# Tuning a nanobody against a SiaC family protein

The target is a SiaC family regulatory phosphoprotein domain-containing protein from Ekhidna, and the sequence shown may be just one domain of it.

Target: MSENEDVIPSVRFNPSTGLLKIEGRSAMRDVQDFYLPIIEQVKNTTVPTFIVEIKLEHFDTGTMKCLFLLMKELKEKQAMGAMIMVRWFSEAGDEDHRELGEDLESRSDLKFNYVSK

Starting nanobody: QVQLVETGGGSVQAGDSLTLSCAASERIEDFSWIGWYRQVPGKEREPVAALLVEEDITNYADSVEGRFTISRDNAKNTMYLRMSSLKPEDTAVYYCAAIRGSTTPYGFPYWGQGTQVTVSS

The two are predicted to dock like this:
């Protein structure tokens, strides 16, 4: 195939605890086909807390838009009484990567914890 | 039926520390989630601290971050809330809560009876 092969992250969701882990690299065509089912699982899960770990070493603009859609769903869960925390992982000193997390936090009005690797 | 019993509440001065305990009738390991909520009269119950049991991951409300610590002692079937640098705004009834290892259709199916914490300035 072409030089622009899709790179798909690891995603693990535990519906008993509300722990969602998105890890690796995320650059793909049809990005919504990958993320919308995950967002739907979150929508259909009722638990007292959601902790979302975003550990993406590389991601594209389409991924960022899907992460925002995920944040909107988490905001709905917060409105229903769930305690939400997003753990945003970045390399120490990678200011640009951290700023992307801060932008997402500002737009979502959710609590982010910033974790340096 | 899960029973949760809080102890350790009381009256203290601003700046003091206080540790709440919550004894469970089952092993802590049988829960997926344990946590603490608090309620000021006339307001809705609000979350304070949570611990994901298997993962040992904690989460705190912004108002208590850095001052409160949730923990557990599995051998004693007990969870704790260590509260330091207490403020008058922390005055509330504190409830422990737990969710069994299976998913429920709503929030916190098991609650303790509550213990009062009063912080005087």
């Amino acid at each position: 195939m072409s030089e622009n092969e899709d790179v798909i992250p690891s995603v693990r969701f535990n519906p008993s605890t509300g722990l969602l882990k998105i890890e690796g690299r995320s650059a793909m065509r049809d990005v919504q086909d990958f993320y919308l089912p995950i967002i739907e699982q979150v929508k259909n899960t009722t638990v007292p807390t959601f902790i979302v770990e975003i550990k993406l070493e590389h991601f594209d603009t389409g991924t960022m838009k899907c992460l925002f859609l995920l944040m909107k769903e988490l905001k709905e869960k917060q409105a229903m009484g769930a305690m939400i925390m997003v753990r945003w992982f970045s390399e120490a000193g990678d200011e640009d990567h951290r700023e992307l997390g801060e932008d997402l936090e500002s737009r979502s009005d959710l609590k982010f914890n910033y974790v340096s690797k | 039926q899960v029973q949760l019993v809080e102890t350790g509440g009381g009256s203290v001065q601003a700046g003091d520390s206080l540790t709440l305990s919550c004894a469970a009738s089952e092993r802590i390991e049988d829960f997926s989630w344990i946590g603490w909520y608090r309620q000021v009269p006339g307001k809705e119950r609000e979350p304070v601290a949570a611990l994901l049991v298997e993962e040992d991951i904690t989460n705190y409300a912004d108002s208590v971050e850095g001052r409160f610590t949730i923990s557990r002692d599995n051998a004693k079937n007990t969870m704790y809330l260590r509260m330091s640098s207490l403020k008058p705004e922390d005055t509330a009834v504190y409830y422990c809560a737990a969710i069994r290892g299976s998913t429920t259709p709503y929030g916190f199916p098991y609650w303790g009876q509550g213990t009062q914490v009063t912080v005087s300035s």

The site spans a set of strands and their neighboring loops. The nanobody's CDR1 meets target S16, P48 and T49, while CDR2 lies across T17, L19, I51 and M85. Framework residues D62 and E65 form salt bridges with target K111. Numbering runs sequentially along each chain, without an antibody scheme.

Every structure and binding effect here is computed, and none is measured. Each design mutates the best one so far, called the baseline.

## 1. N59W

In CDR2, N59 rests against target M85 and hydrogen-bonds to K111. The N59W mutant is classed as strongly affinity-reducing in the prediction. No reliable bound structure emerges, so we can only guess that the large indole is hard to accommodate in this version of the binder.

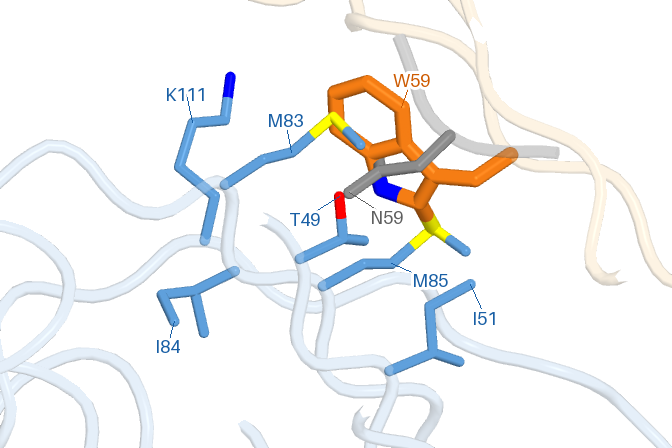
N59W near target M83, M85 and K111, with the old side chain in gray, the new one in orange and target residues in blue. These views use one predicted model apiece and draw its polar contacts as dashes; the discussion ignores those that don't recur across predictions.

## 2. S32N

S32, in CDR1, touches target S16 and hydrogen-bonds to its backbone. For S32N, the model reports essentially unaltered binding. Asparagine gives up that bond and leans on target T17 instead, apparently an even trade. The starting design remains the baseline.

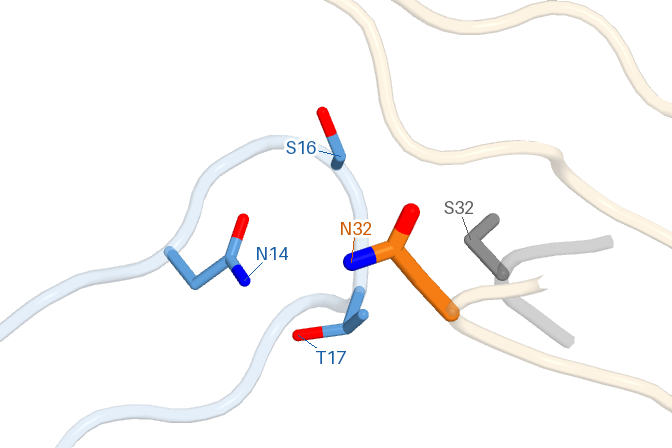
S32N beside target N14, S16 and T17.

## 3. L52F

L52 in CDR2 nestles among target T17, L19 and I51. With L52F, the complex is predicted to weaken. The binder's placement becomes uncertain, perhaps because a rigid ring fits this patch less well than branched leucine.

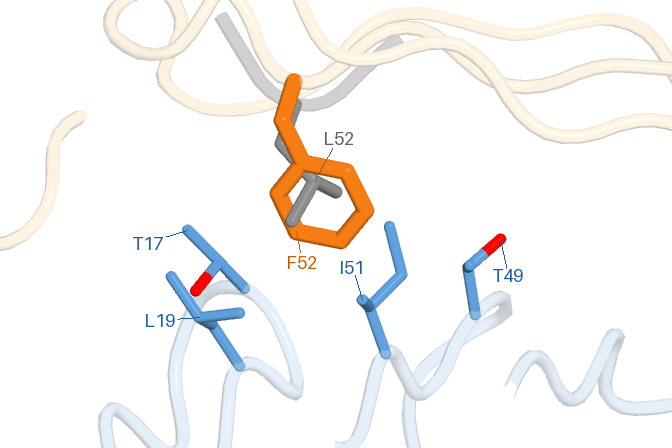
L52F among target T17, L19, T49 and I51.

## 4. S32P

S32P replaces the serine that bonds to the backbone of target S16. This binder is expected to bind more strongly, and it becomes the baseline. Proline only grazes target T17, so contacts do not explain the gain. Its ring restricts the backbone, which may hold CDR1 in a useful shape.

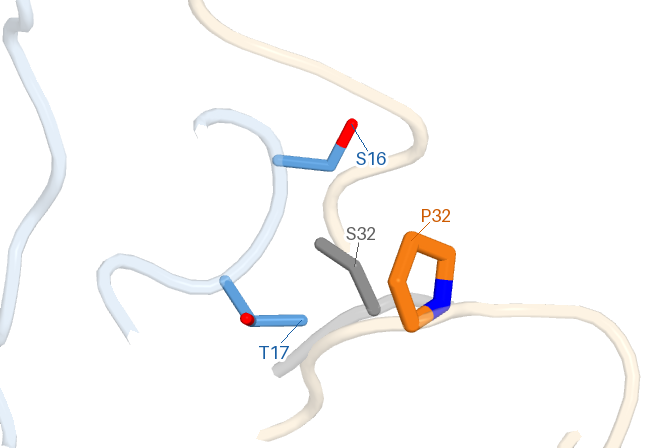
S32P next to target S16 and T17.

## 5. L52A

L52A trims the leucine touching target T17, L19 and I51 to a methyl group. The predicted affinity falls far short of the baseline's, and no dependable pose is found. Alanine probably leaves a gap. Given the phenylalanine result, this spot seems to need leucine's size and shape.

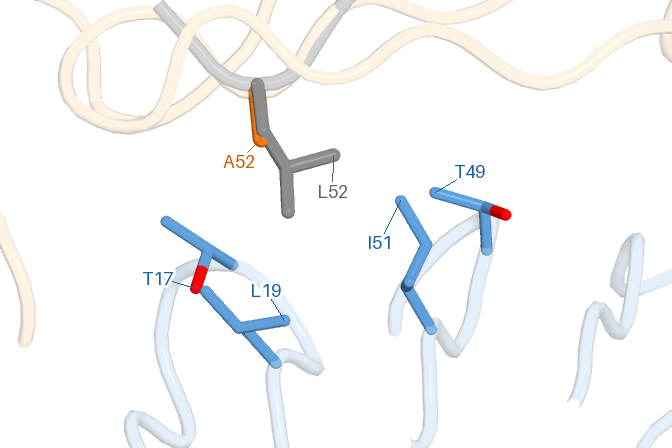
L52A with target T17, L19, T49 and I51.

## 6. R100D and T103E

These mutations put acidic side chains at two CDR3 positions that have no lasting contact with the target. The double mutant is predicted to be roughly affinity-neutral and is not kept. Neither new residue engages the target, so the charges likely have little to act on.

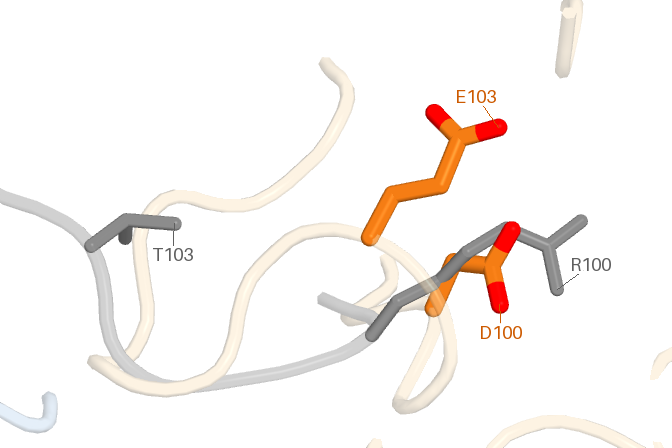
R100D and T103E, with no target residue near enough to draw.

## 7. N59W

N59W is now tried with P32 in place, where N59 hydrogen-bonds to target T49 and K111. This time the model gives improved binding, and the design becomes the baseline.

Tryptophan lies against target M83 and hydrogen-bonds to the backbone of I84. Binder W33 also reaches M83 and binder I57 reaches L19, while binder A50 leaves T49. The indole offers both a broad nonpolar face and an NH donor, which suits a methionine beside exposed backbone. Since only S32P separates this design from design 1, the benefit appears to depend on the shape of CDR1.

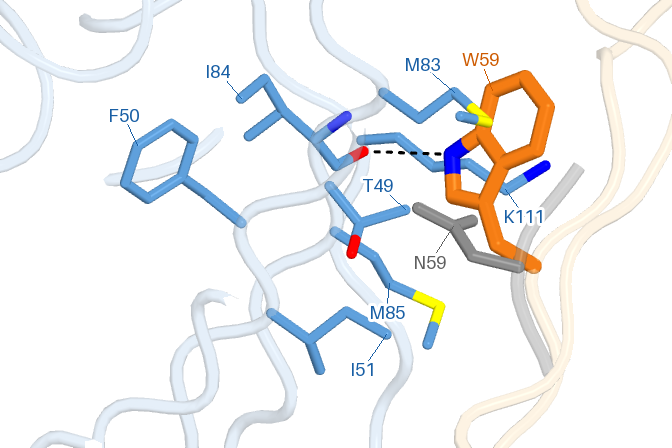
N59W among target T49, M83, I84 and K111.

## 8. W33V and G107S

W33 in CDR1 covers target P48, T49 and M83, while G107 in CDR3 has no persistent contact. Owing to W33V and G107S together, the modelled complex strengthens greatly, and both carry forward.

V33 sits against target T17, and S107 brushes T46 and P48. Elsewhere on the binder, P32 picks up target S16, L52 adds T49, and Y106 forms a backbone-to-backbone hydrogen bond with T46. Removing a bulky ring may let the loops settle closer, or serine may steady CDR3. Neither mutation is tested alone, so the credit cannot be divided.

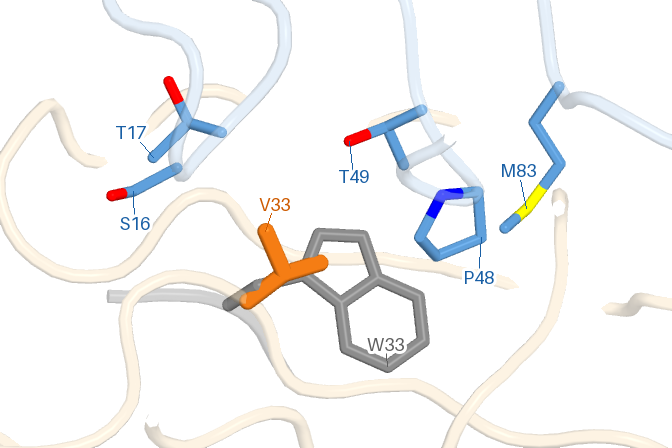
W33V with target S16, T17, P48, T49 and M83.

## 9. F108W

F108 in CDR3 presses on target P48 and M83. The F108W binder is predicted to bind more weakly than the baseline. Tryptophan keeps both partners and binder P105 gains target T46, but binder Y106 loses F50. The larger ring may nudge the loop out of its preferred seat.

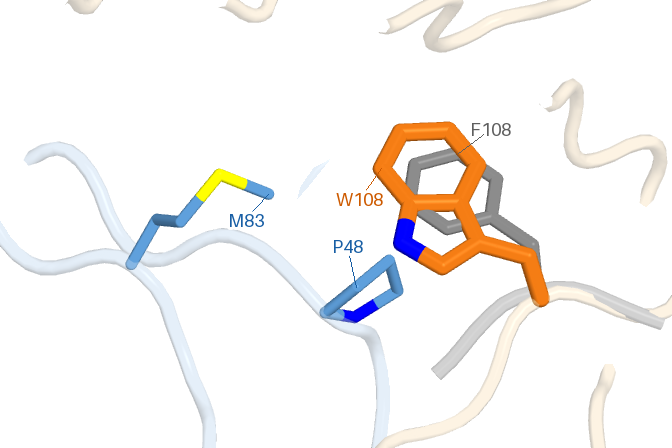
F108W against target P48 and M83.

## 10. P32F

P32F puts an aromatic ring where proline touches target S16. Its computed affinity trails the baseline's by a wide margin.

The binder shifts, bringing F32 onto target L19 and I51 and framework Y37 onto P48 and T49. Binder V33 and L52 both lose T17, and L52 also loses T49. The ring seems to claim the patch CDR2 normally occupies, at the expense of the overall fit.

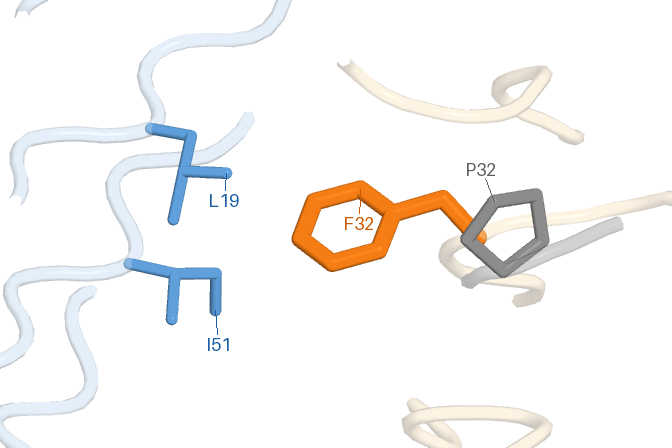
P32F near target L19 and I51, with the old binder overlaid on the new pose.

## 11. Y106L

Y106 in CDR3 touches target T46, F50, K77 and M80, and hydrogen-bonds to K77 and the T46 backbone. The prediction classes Y106L as affinity-reducing. Only the backbone bond survives. Leucine lacks tyrosine's reach and hydroxyl, which probably explains the lost contacts.

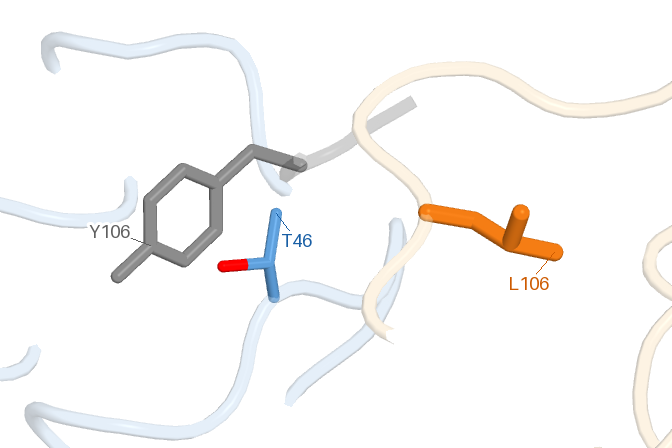
Y106L beside target T46, with the old binder overlaid on the new pose.

## 12. P105F and Y106R

P105F changes a CDR3 proline that just skims target T46, and Y106R replaces the tyrosine spanning T46, F50, K77 and M80. The model indicates severely impaired binding.

Both new residues merely graze T46, the backbone bond is gone, and binder I57 loses target I51. Arginine may be unwelcome near positively charged K77, and removing proline may loosen the loop, but the two effects cannot be separated.

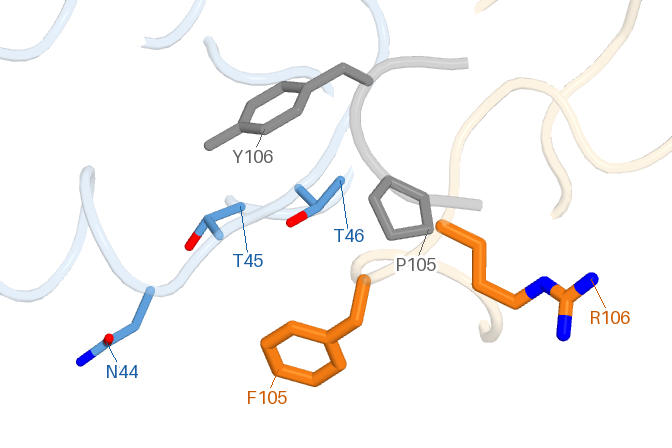
P105F and Y106R near target N44, T45 and T46, with the old binder overlaid on the new pose.

## 13. I99V

I99 in CDR3 leans on target P48. With I99V, the predicted complex holds together about as before. Valine still reaches P48, and binder Y106 adds target A82. Isoleucine's extra carbon seems dispensable, but with no clear gain the baseline keeps it.

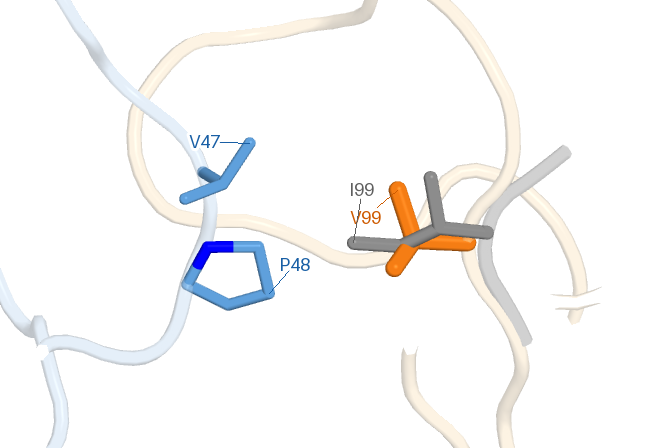
I99V beside target V47 and P48.

## 14. I57F

I57 in CDR2 lies on target L19 and I51. The I57F binder is expected to bind far more weakly than the baseline. Its pose is too uncertain to interpret, though a ring may be too bulky here, as at position 52.

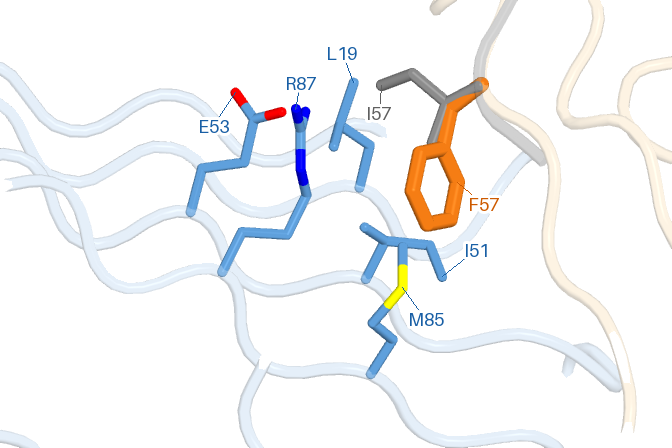
I57F near target L19, I51, E53 and M85, with the variant overlaid on the earlier design's pose.

## 15. I57P

I57P swaps that same isoleucine, on target L19 and I51, for proline. The modelled affinity is far below the baseline's.

Proline touches target R87 instead. Binder W59 gains M85, but binder E55 leaves L19 and approaches the like-charged E53, and binder Y106 loses F50. Proline may distort the CDR2 backbone, and neither replacement appears to reproduce isoleucine's fit.

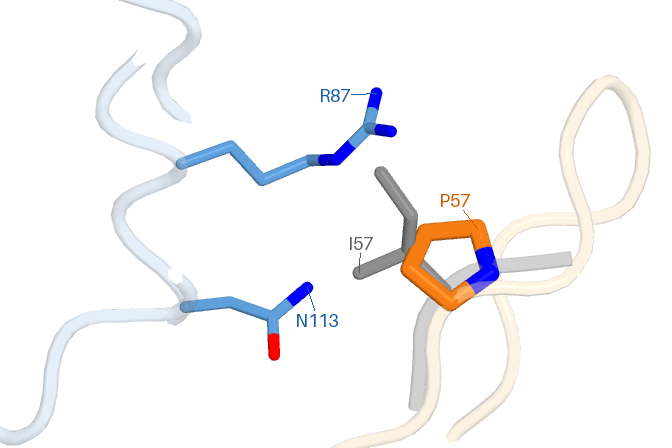
I57P near target R87 and N113, with the old binder overlaid on the new pose.

## 16. F108L

F108L removes the aromatic ring that meets target P48 and M83. This mutant is predicted to reduce affinity sharply.

Leucine keeps no stable contact, and the losses spread: binder L52 leaves target T49, I57 leaves I51, and Y106 loses its backbone bond to T46. With tryptophan also unfavorable, phenylalanine looks the right size to support the surrounding interface.

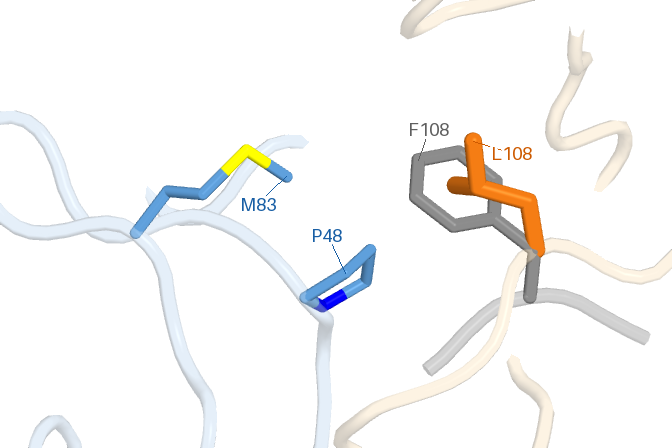
F108L with target P48 and M83.

## 17. V33I

V33I adds one carbon to the CDR1 valine touching target T17. The model finds binding about unchanged, so valine stays. Isoleucine keeps T17 and adds V47, P48 and T49, while binder Y106 gains A82. There seems to be room for either residue, and the extra contacts bring no clear predicted benefit.

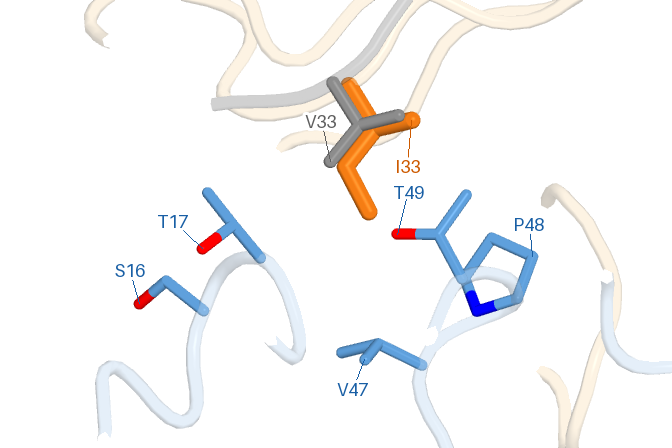
V33I among target T17, V47, P48 and T49.

## What this target wants

The best is design 8, which carries S32P, W33V, N59W and G107S. Its interface is modelled with confidence, and its predicted binding is far better than the starting nanobody's.

Final nanobody: QVQLVETGGGSVQAGDSLTLSCAASERIEDFPVIGWYRQVPGKEREPVAALLVEEDITWYADSVEGRFTISRDNAKNTMYLRMSSLKPEDTAVYYCAAIRGSTTPYSFPYWGQGTQVTVSS

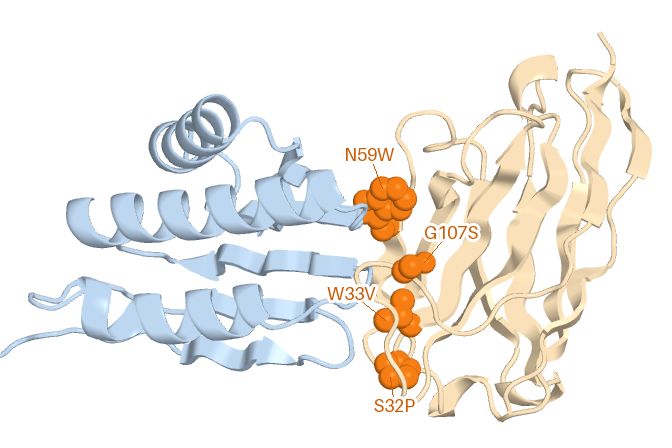
The final complex, with the target in pale blue, the binder in pale orange and the mutated side chains as orange spheres.

The predictions favor closely fitted nonpolar side chains. In CDR2, that means L52 and I57 over target L19 and I51. W59 suits target M83 and the I84 backbone, though it helps only after proline is placed at binder position 32. Beside that proline, valine and isoleucine do about equally well at position 33, both in the presence of S107.

In CDR3, the predictions favor Y106 reaching target F50, K77 and M80 while bonding to the T46 backbone, and F108 on target P48 and M83. Position 99 accepts isoleucine or valine, and acidic residues at 100 and 103 together change little. Framework D62 and E65 retain their salt bridges to target K111, although their contribution is untested.

The changes to avoid, by these predictions, are phenylalanine at 32, 52 or 57, alanine at 52, proline at 57, leucine at 106 or 108, tryptophan at 108, and P105F combined with Y106R.